The target is a Peptidase S24/S26A/S26B/S26C domain-containing protein: MARGDRVLGWFPVRRVRVRGPSMAPTLADGDVVVVRRSRMPAAGDVVLVRWTSRPGQLSVKRAVRPVDGGWFVLGDNEFGSTDSRELGPAEVLGVVPWRLWPRPRRLPARTPR

The starting binder is a nanobody: QVQLVESGGGLVQAGGSLRLSCAASGFTFSGSRGGWYRQAPGKEREFVAAIGPIPSYTYYADSVKGRFTISRDNAKNTVYLQMNSLKPEDTAVYYCAVRRLLSGGVDNFEIYWGQGTQVTVSS

Structure prediction before any mutation:
């Protein structure tokens, strides 16, 4: 038996379906990704976020830098992303290390531009 | 009908400064993302700077960070780009862009472009 406790740092892993074009070409509408719950991303991580300004709305974005109230995040699709440039800080709910579908692919951190 | 009118371009010596302006008409700018892009001959258009609505968040390309400052005056429906310490590699046509969210969610938007203004930085 395992103590699902602090020793392993176990984090619920969830599947999330990407909606919209904001992470193209990294992720496409309909891609299924793995989210590891975490509030401690690194800059450049792909993350699942909740918007402080629109708390019922979740998005997949790329973490750029910490800011007051959360993280400044951007979509990889320059023109097709509504992100922190409109909405301000985002609360990070987890890190997205993998796309599972249509084919498994690691989503490594990238230095934000 | 939305119009963007750029001004402030010209010829300047390396190390000099210019201030670009982009006046918007046909909509209230205060809820929109403003931005500046540039295109040098033979190159693709590239991002320079962006400024969000209220509260304003600014974001810069690494190549201009520390030298360029984007700002906005919502009462005048105008976005500015203060360009200091200009280098010959900053020579390009500079385009104002405005990204306007429409009702119906964050994926419903329009992008408007200005005509471009030439900036030439000589040695």
């Amino acid at each position: 038996m395992a103590r699902g406790d602090r020793v392993l740092g176990w984090f619920p892993v969830r599947r999330v379906r990407v909606r919209g074009p904001s992470m193209a070409p990294t992720l496409a509408d309909g891609d299924v990704v793995v989210v590891r719950r975490s509030r401690m991303p690194a800059a450049g991580d792909v993350v699942l976020v909740r918007w402080t300004s629109r708390p019922g709305q979740l998005s997949v974005k790329r973490a750029v830098r910490p800011v007051d109230g959360g993280w400044f995040v951007l979509g990889d699709n320059e023109f097709g992303s509504t992100d922190s440039r409109e909405l301000g800080p985002a609360e990070v709910l987890g890190v997205v290390p993998w796309r599972l579908w249509p084919r498994p692919r690691r989503l490594p951190a990238r230095t934000p531009r | 009908q939305v119009q963007l009118v750029e001004s402030g371009g010209g010829l300047v010596q390396a190390g000099g400064s210019l201030r670009l302006s982009c006046a918007a008409s046909g909509f209230t700018f205060s809820g929109s993302r403003g931005g500046w892009y540039r295109q040098a001959p033979g190159k693709e258009r590239e991002f320079v700077a962006a400024i969000g609505p209220i509260p304003s968040y600014t974001y810069y390309a690494d190549s201009v960070k520390g030298r360029f400052t984007i700002s906005r005056d919502n009462a005048k429906n105008t976005v500015y780009l203060q360009m200091n310490s200009l280098k010959p590699e900053d020579t390009a046509v500079y385009y104002c862009a405005v990204r306007r969210l429409l009702s119906g969610g964050v994926d419903n938007f329009e992008i408007y472009w200005g005509q471009g203004t030439q900036v030439t930085v000589s040695s």

The site centers on a target loop running from Asn77 to Thr82, with Arg85 and Glu86 in an adjoining helix. The nanobody meets it with its CDR loops and part of its framework. Numbering is sequential along each chain and follows no antibody scheme. All structures and outcomes here are computed predictions, unchecked by experiment. Each mutant is compared with the parent sequence, the best design up to that point.

## Position 101

The first mutant has asparagine in place of Leu101, a CDR3 residue that grazes the target's Arg54, Thr82 and Glu86. If tested, it should come out behind the parent sequence. No reliable binding pose emerges, and such faint original contacts do little to explain why.

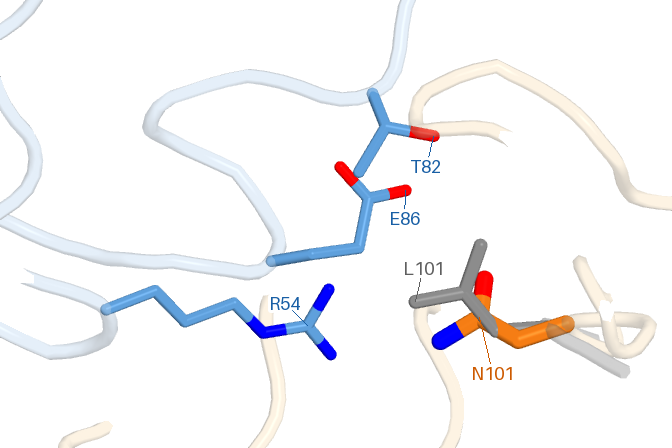
Asparagine in place of Leu101 near Arg54, Thr82 and Glu86, with the old side chain gray, the new one orange and target residues blue. These views use one predicted model apiece and draw its polar contacts as dashes; the description keeps to bonds found in a majority of the models.

## Position 34

Methionine goes in place of Gly34, a CDR1 residue with no steady target contact. The predicted effect on binding is an improvement, and this becomes the parent sequence.

Met34 only brushes the target's Phe79, but the pose shifts. The binder's Arg33 gives up its salt bridge to Asp83 to pack on Phe79 and hydrogen-bond to its backbone, while the binder's Phe47 meets Glu78. The benefit probably comes from this reseating.

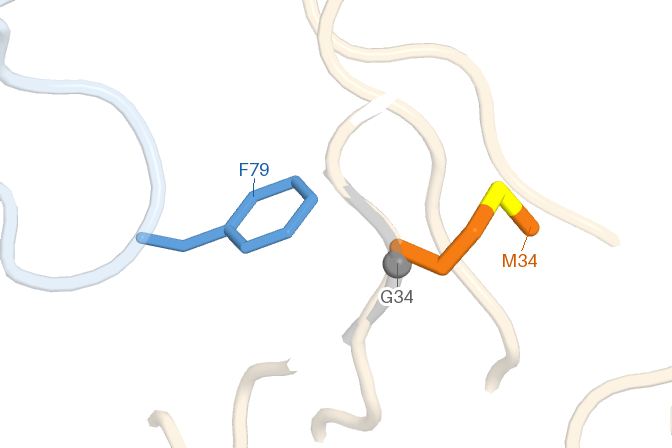
Methionine in place of Gly34, with the target's Phe79.

## Position 109

Tyrosine goes in place of CDR3's Phe109, which rests against the target's Pro21, Ser22, Asn77, Gly80 and Ser81. This mutant is predicted to be a much weaker binder, with no dependable pose. The ring may sit too snugly to accommodate an added hydroxyl.

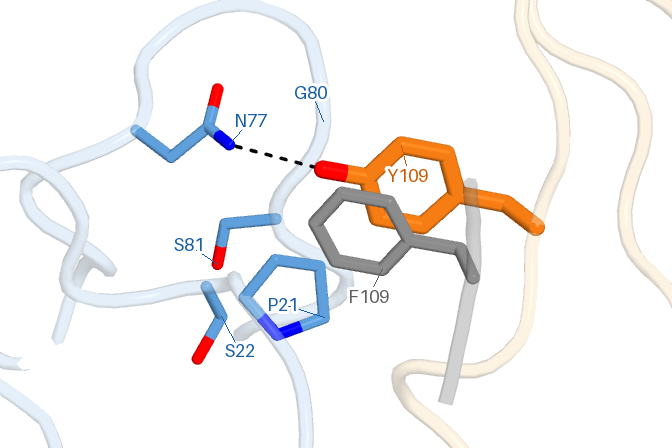
Tyrosine in place of Phe109, with the target's Pro21, Ser22, Asn77, Gly80 and Ser81.

## Positions 107 and 111

CDR3 takes asparagine in place of Asp107 and proline in place of Ile111. The aspartate hydrogen-bonds to the target's Ser22 and Ser59 and forms a salt bridge with Lys61, while the isoleucine packs against Phe79. Modelled binding trails the parent's by far, and the pose is uncertain. Either the lost charge or proline's backbone constraint could be responsible.

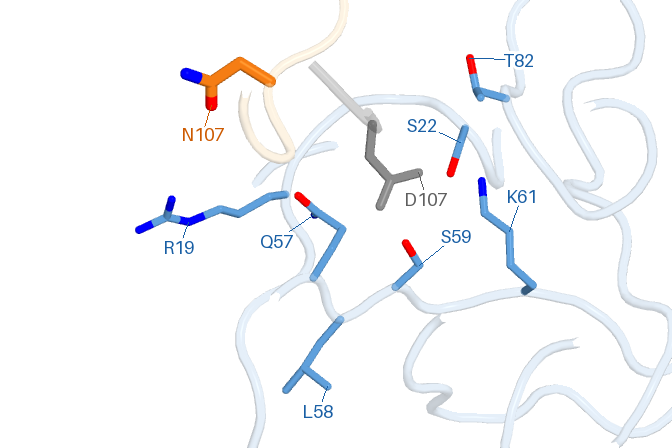
Asparagine in place of Asp107, near the target's Ser22, Ser59 and Lys61.

## Positions 50 and 97

Methionine goes in place of Ala50 in CDR2, and leucine in place of Ala97 in CDR3. Both alanines touch the target's Phe79. The prediction is a loss of affinity.

Leu97 keeps that contact and Met50 meets the target's Arg85, but the pose moves and the binder's Arg33 lets go of Phe79. Extra hydrophobic bulk may crowd the ring, though neither mutation can be singled out.

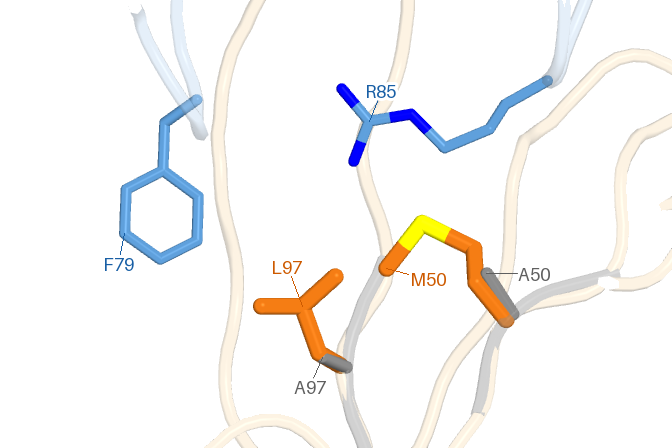
Methionine in place of Ala50 and leucine in place of Ala97, with the target's Phe79 and Arg85.

## Position 99

Leucine goes in place of CDR3's Arg99, which lies against the target's Phe79 and Gly80 and hydrogen-bonds to Thr82 and the Gly80 backbone. In a test, this mutant should fall far behind the parent sequence. It finds no convincing pose, probably because leucine's side chain cannot supply those hydrogen bonds.

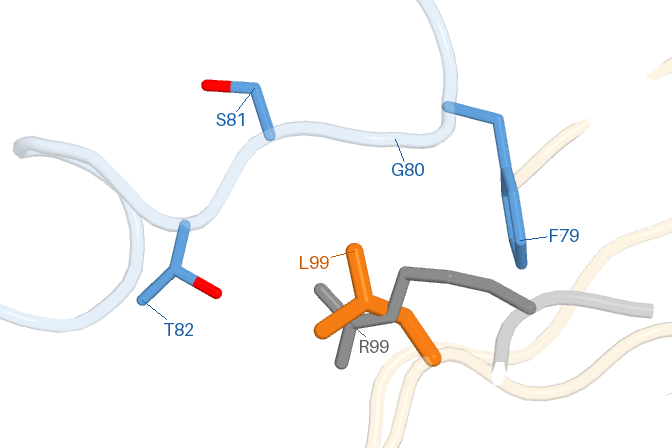
Leucine in place of Arg99, beside the target's Phe79, Gly80, Ser81 and Thr82.

## Positions 34 and 107

This mutant has tyrosine in place of Met34, which brushes the target's Phe79, and histidine in place of Asp107, the partner of its Ser22, Ser59 and Lys61. The computed effect is a reduction in binding.

Tyr34 makes no steady contact, and His107 trades the polar bonds for packing on the target's Gly20 and Pro21. The binder's Arg33 leaves Phe79 as the pose shifts. The missing salt bridge is a plausible cause, but Tyr34 may contribute.

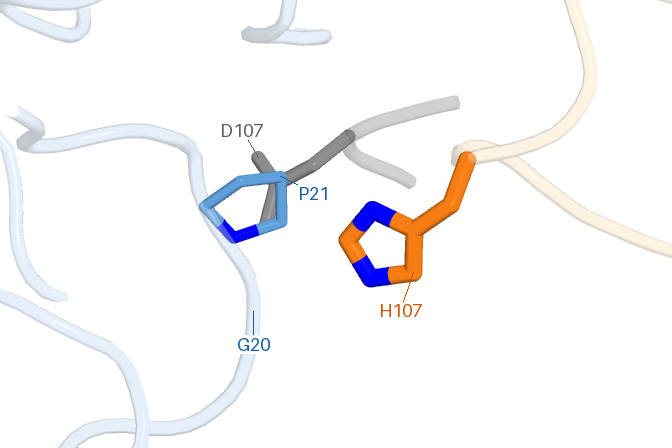
Histidine in place of Asp107, with the target's Gly20 and Pro21.

## Positions 57 and 106

Phenylalanine goes in place of Tyr57 in CDR2, and alanine in place of Val106 in CDR3. The tyrosine skims the target's Arg85, and the valine packs against Thr82 and Leu87. The mutant is expected to bind far more weakly, and no trustworthy pose appears. Alanine may cover too little surface, although the lost hydroxyl could also matter.

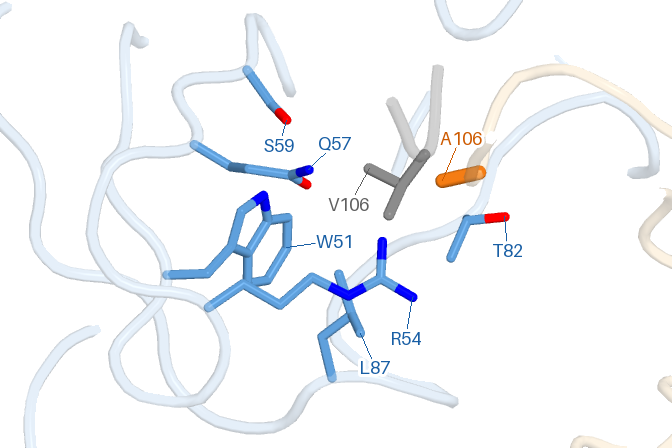
Alanine in place of Val106, near the target's Arg54, Thr82 and Leu87.

## Position 111

Serine goes in place of Ile111, which leans on the target's Phe79. Predicted binding falls well short of the parent's, without a settled pose. A small polar side chain is probably a poor cover for the aromatic ring.

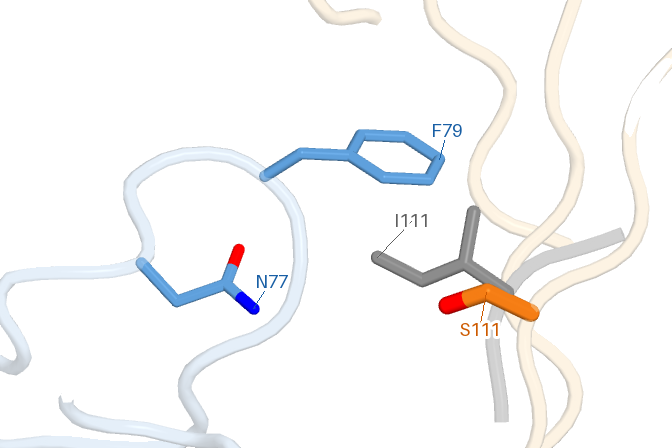
Serine in place of Ile111, with the target's Asn77 and Phe79.

## Positions 105 and 106

CDR3 takes aspartate in place of Gly105, which grazes the target's Gln57, and proline in place of Val106, which contacts Thr82 and Leu87. The prediction is a gain in affinity, and both mutations join the parent sequence.

Asp105 forms a salt bridge with the target's Arg19, and Pro106 packs on Arg54 and Thr82, although the binder's Asp107 loses its bond to Ser22. The new charge pair, a stiffer loop or both could explain the gain.

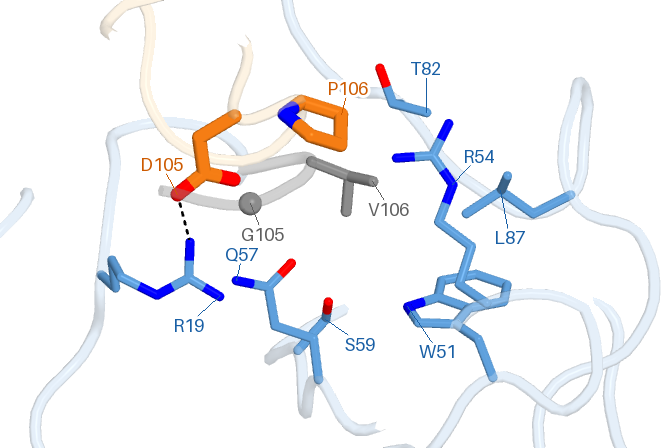
Aspartate in place of Gly105 and proline in place of Val106, near the target's Arg19, Arg54, Gln57 and Thr82.

## Position 107

Tyrosine goes in place of Asp107, which still bonds to the target's Ser59 and Lys61. If tested, it should land far behind the parent sequence.

Tyr107 hydrogen-bonds to the target's Trp51 and packs on Gln57, but the original bonds are gone. This single mutation suggests that the negative charge beside Lys61 matters, which also fits the asparagine and histidine mutants.

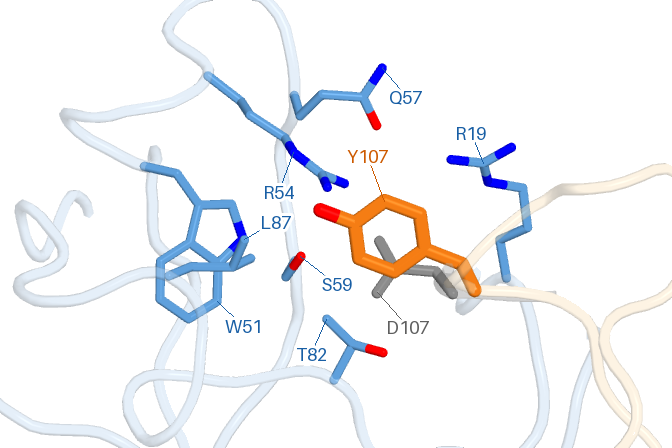
Tyrosine in place of Asp107, near the target's Trp51, Gln57 and Ser59.

## Position 111 again

Methionine goes in place of Ile111, next to the target's Phe79. The effect on modelled binding is a reduction.

Met111 still packs on the ring, while the binder's Phe109 loses touch with Asn77. The drop is smaller than with serine, suggesting that hydrophobicity helps and that isoleucine's branched shape adds something more.

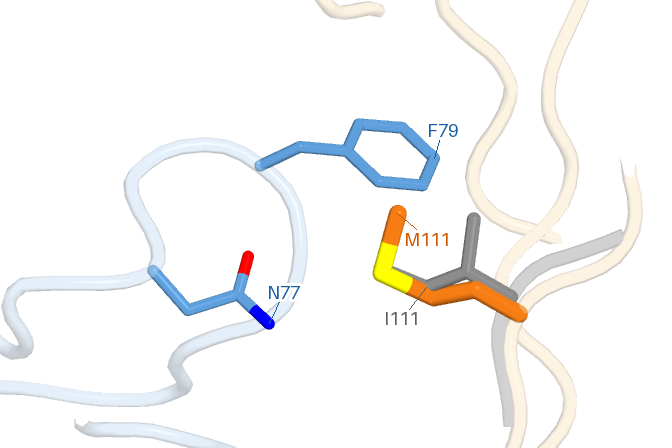
Methionine in place of Ile111, with the target's Asn77 and Phe79.

## Position 97

Tryptophan goes in place of Ala97, another neighbor of the target's Phe79. The mutant is predicted to be a much weaker binder than its parent.

Trp97 touches the ring, but the pose shifts and the binder's Arg33 and Phe47 both lose it. Along with the earlier leucine mutant, this suggests there is room only for a small side chain.

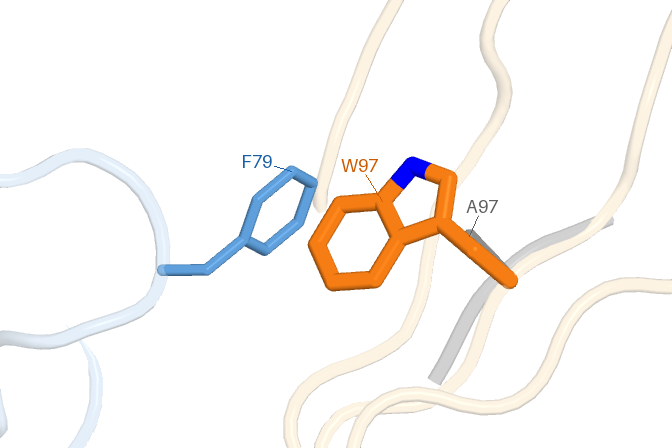
Tryptophan in place of Ala97, with the target's Phe79.

## Position 59

Aspartate goes in place of CDR2's Tyr59, which packs against the target's Arg85 and hydrogen-bonds to Arg113. Computed binding lags far behind the parent's.

Asp59 forms salt bridges with both arginines, but also sits close to the target's negatively charged Glu78. That repulsion and the loss of aromatic packing probably outweigh the new pairs.

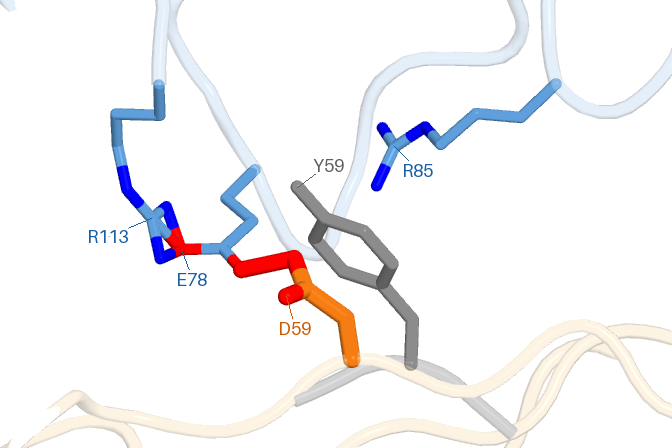
Aspartate in place of Tyr59, with the target's Glu78, Arg85 and Arg113.

## Position 50

Arginine goes in place of Ala50, which touches the target's Phe79. The result is a large predicted gain in affinity, and this becomes the parent sequence.

Arg50 keeps the Phe79 contact, hydrogen-bonds to the backbone of the target's Glu78, Phe79 and Ser81, and forms a salt bridge with Glu86. These bonds, which the earlier methionine could not offer, apparently outweigh the like charge of nearby Arg85. The binder's Asp105 and Pro106 also engage the target's Gln57.

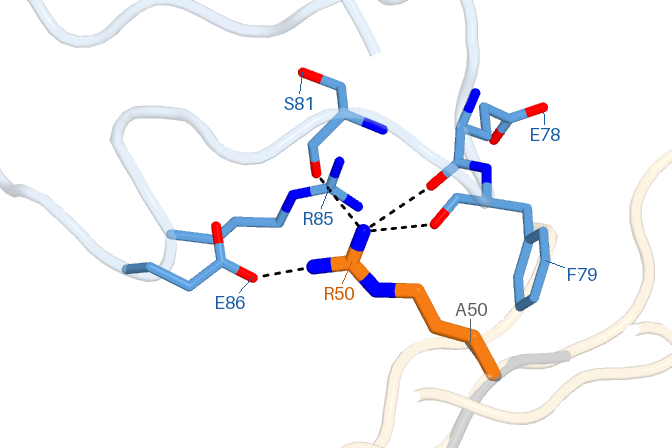
Arginine in place of Ala50, with the target's Glu78, Phe79, Ser81, Arg85 and Glu86.

## Positions 35 and 108

Proline goes in place of Gly35 in CDR1, and phenylalanine in place of Asn108 in CDR3. The old residues lightly touch the target's Phe79 and Gly20, respectively. Put to the test, this mutant should finish far behind the parent sequence. No credible pose emerges, and the sparse contacts do not reveal which mutation is responsible.

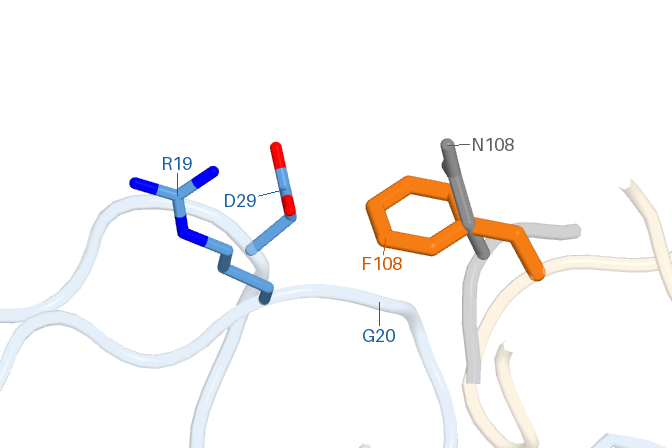
Phenylalanine in place of Asn108, near the target's Arg19, Gly20 and Asp29.

## Position 50 again

Serine goes in place of Arg50, which bonds to the target's loop backbone and Glu86. The predicted effect is a large reduction in binding.

Ser50 makes just a hydrogen bond to the target's Glu78. The pose shifts, and the binder's Arg33 loses its bonds to the Phe79 and Gly80 backbone. Polarity alone seems insufficient without arginine's reach and multiple donors.

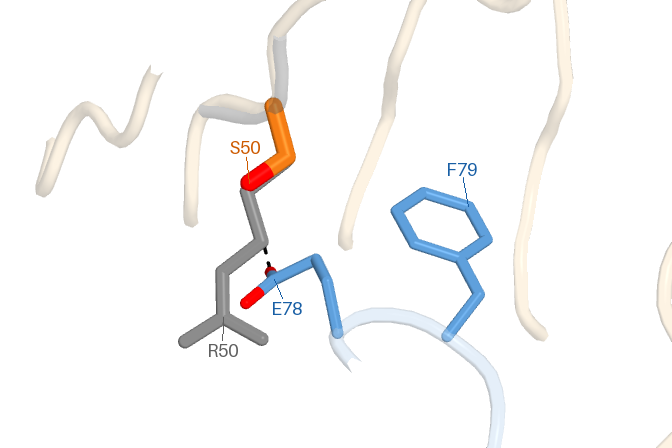
Serine in place of Arg50, with the target's Glu78 and Phe79.

## What the target wants

The best design carries Met34, Arg50, Asp105 and Pro106. It is predicted to bind far better than the starting nanobody, with a confidently modelled interface.

Its sequence is: QVQLVESGGGLVQAGGSLRLSCAASGFTFSGSRMGWYRQAPGKEREFVARIGPIPSYTYYADSVKGRFTISRDNAKNTVYLQMNSLKPEDTAVYYCAVRRLLSGDPDNFEIYWGQGTQVTVSS

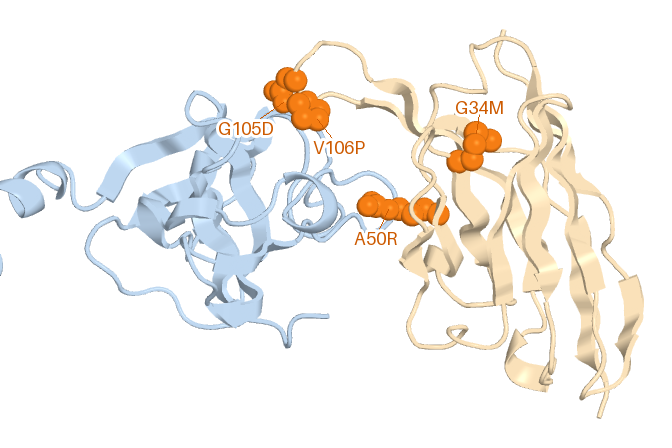
The final complex, with the target pale blue, the binder pale orange and side chains that differ from the start as orange spheres.

The predictions favor a binder that encloses the target's Phe79 and bonds to the backbone around it. The binder's Tyr37, Phe47, small Ala97 and branched Ile111 pack on the ring. Its arginines at 33, 50 and 99 also touch the ring while hydrogen-bonding to the loop, and the first two pair with the target's Glu86. Methionine at 34 seems to help indirectly, by adjusting the pose.

Around this core, the predictions favor aspartate at 107 for the target's Ser59 and Lys61, phenylalanine at 109 against Pro21, Ser22 and Gly80, and tyrosine at 59 against Arg85. Asp105 and Pro106 are supported as a pair, and Leu101 is worth keeping for reasons that remain unclear.

They disfavor bulk at 97, a hydroxyl on the ring at 109, serine or methionine at 111, an acid at 59, and losing the charged side chains at 50, 99 or 107. New contacts do not guarantee better predicted binding, especially when they cost the nanobody its hold on the Phe79 loop.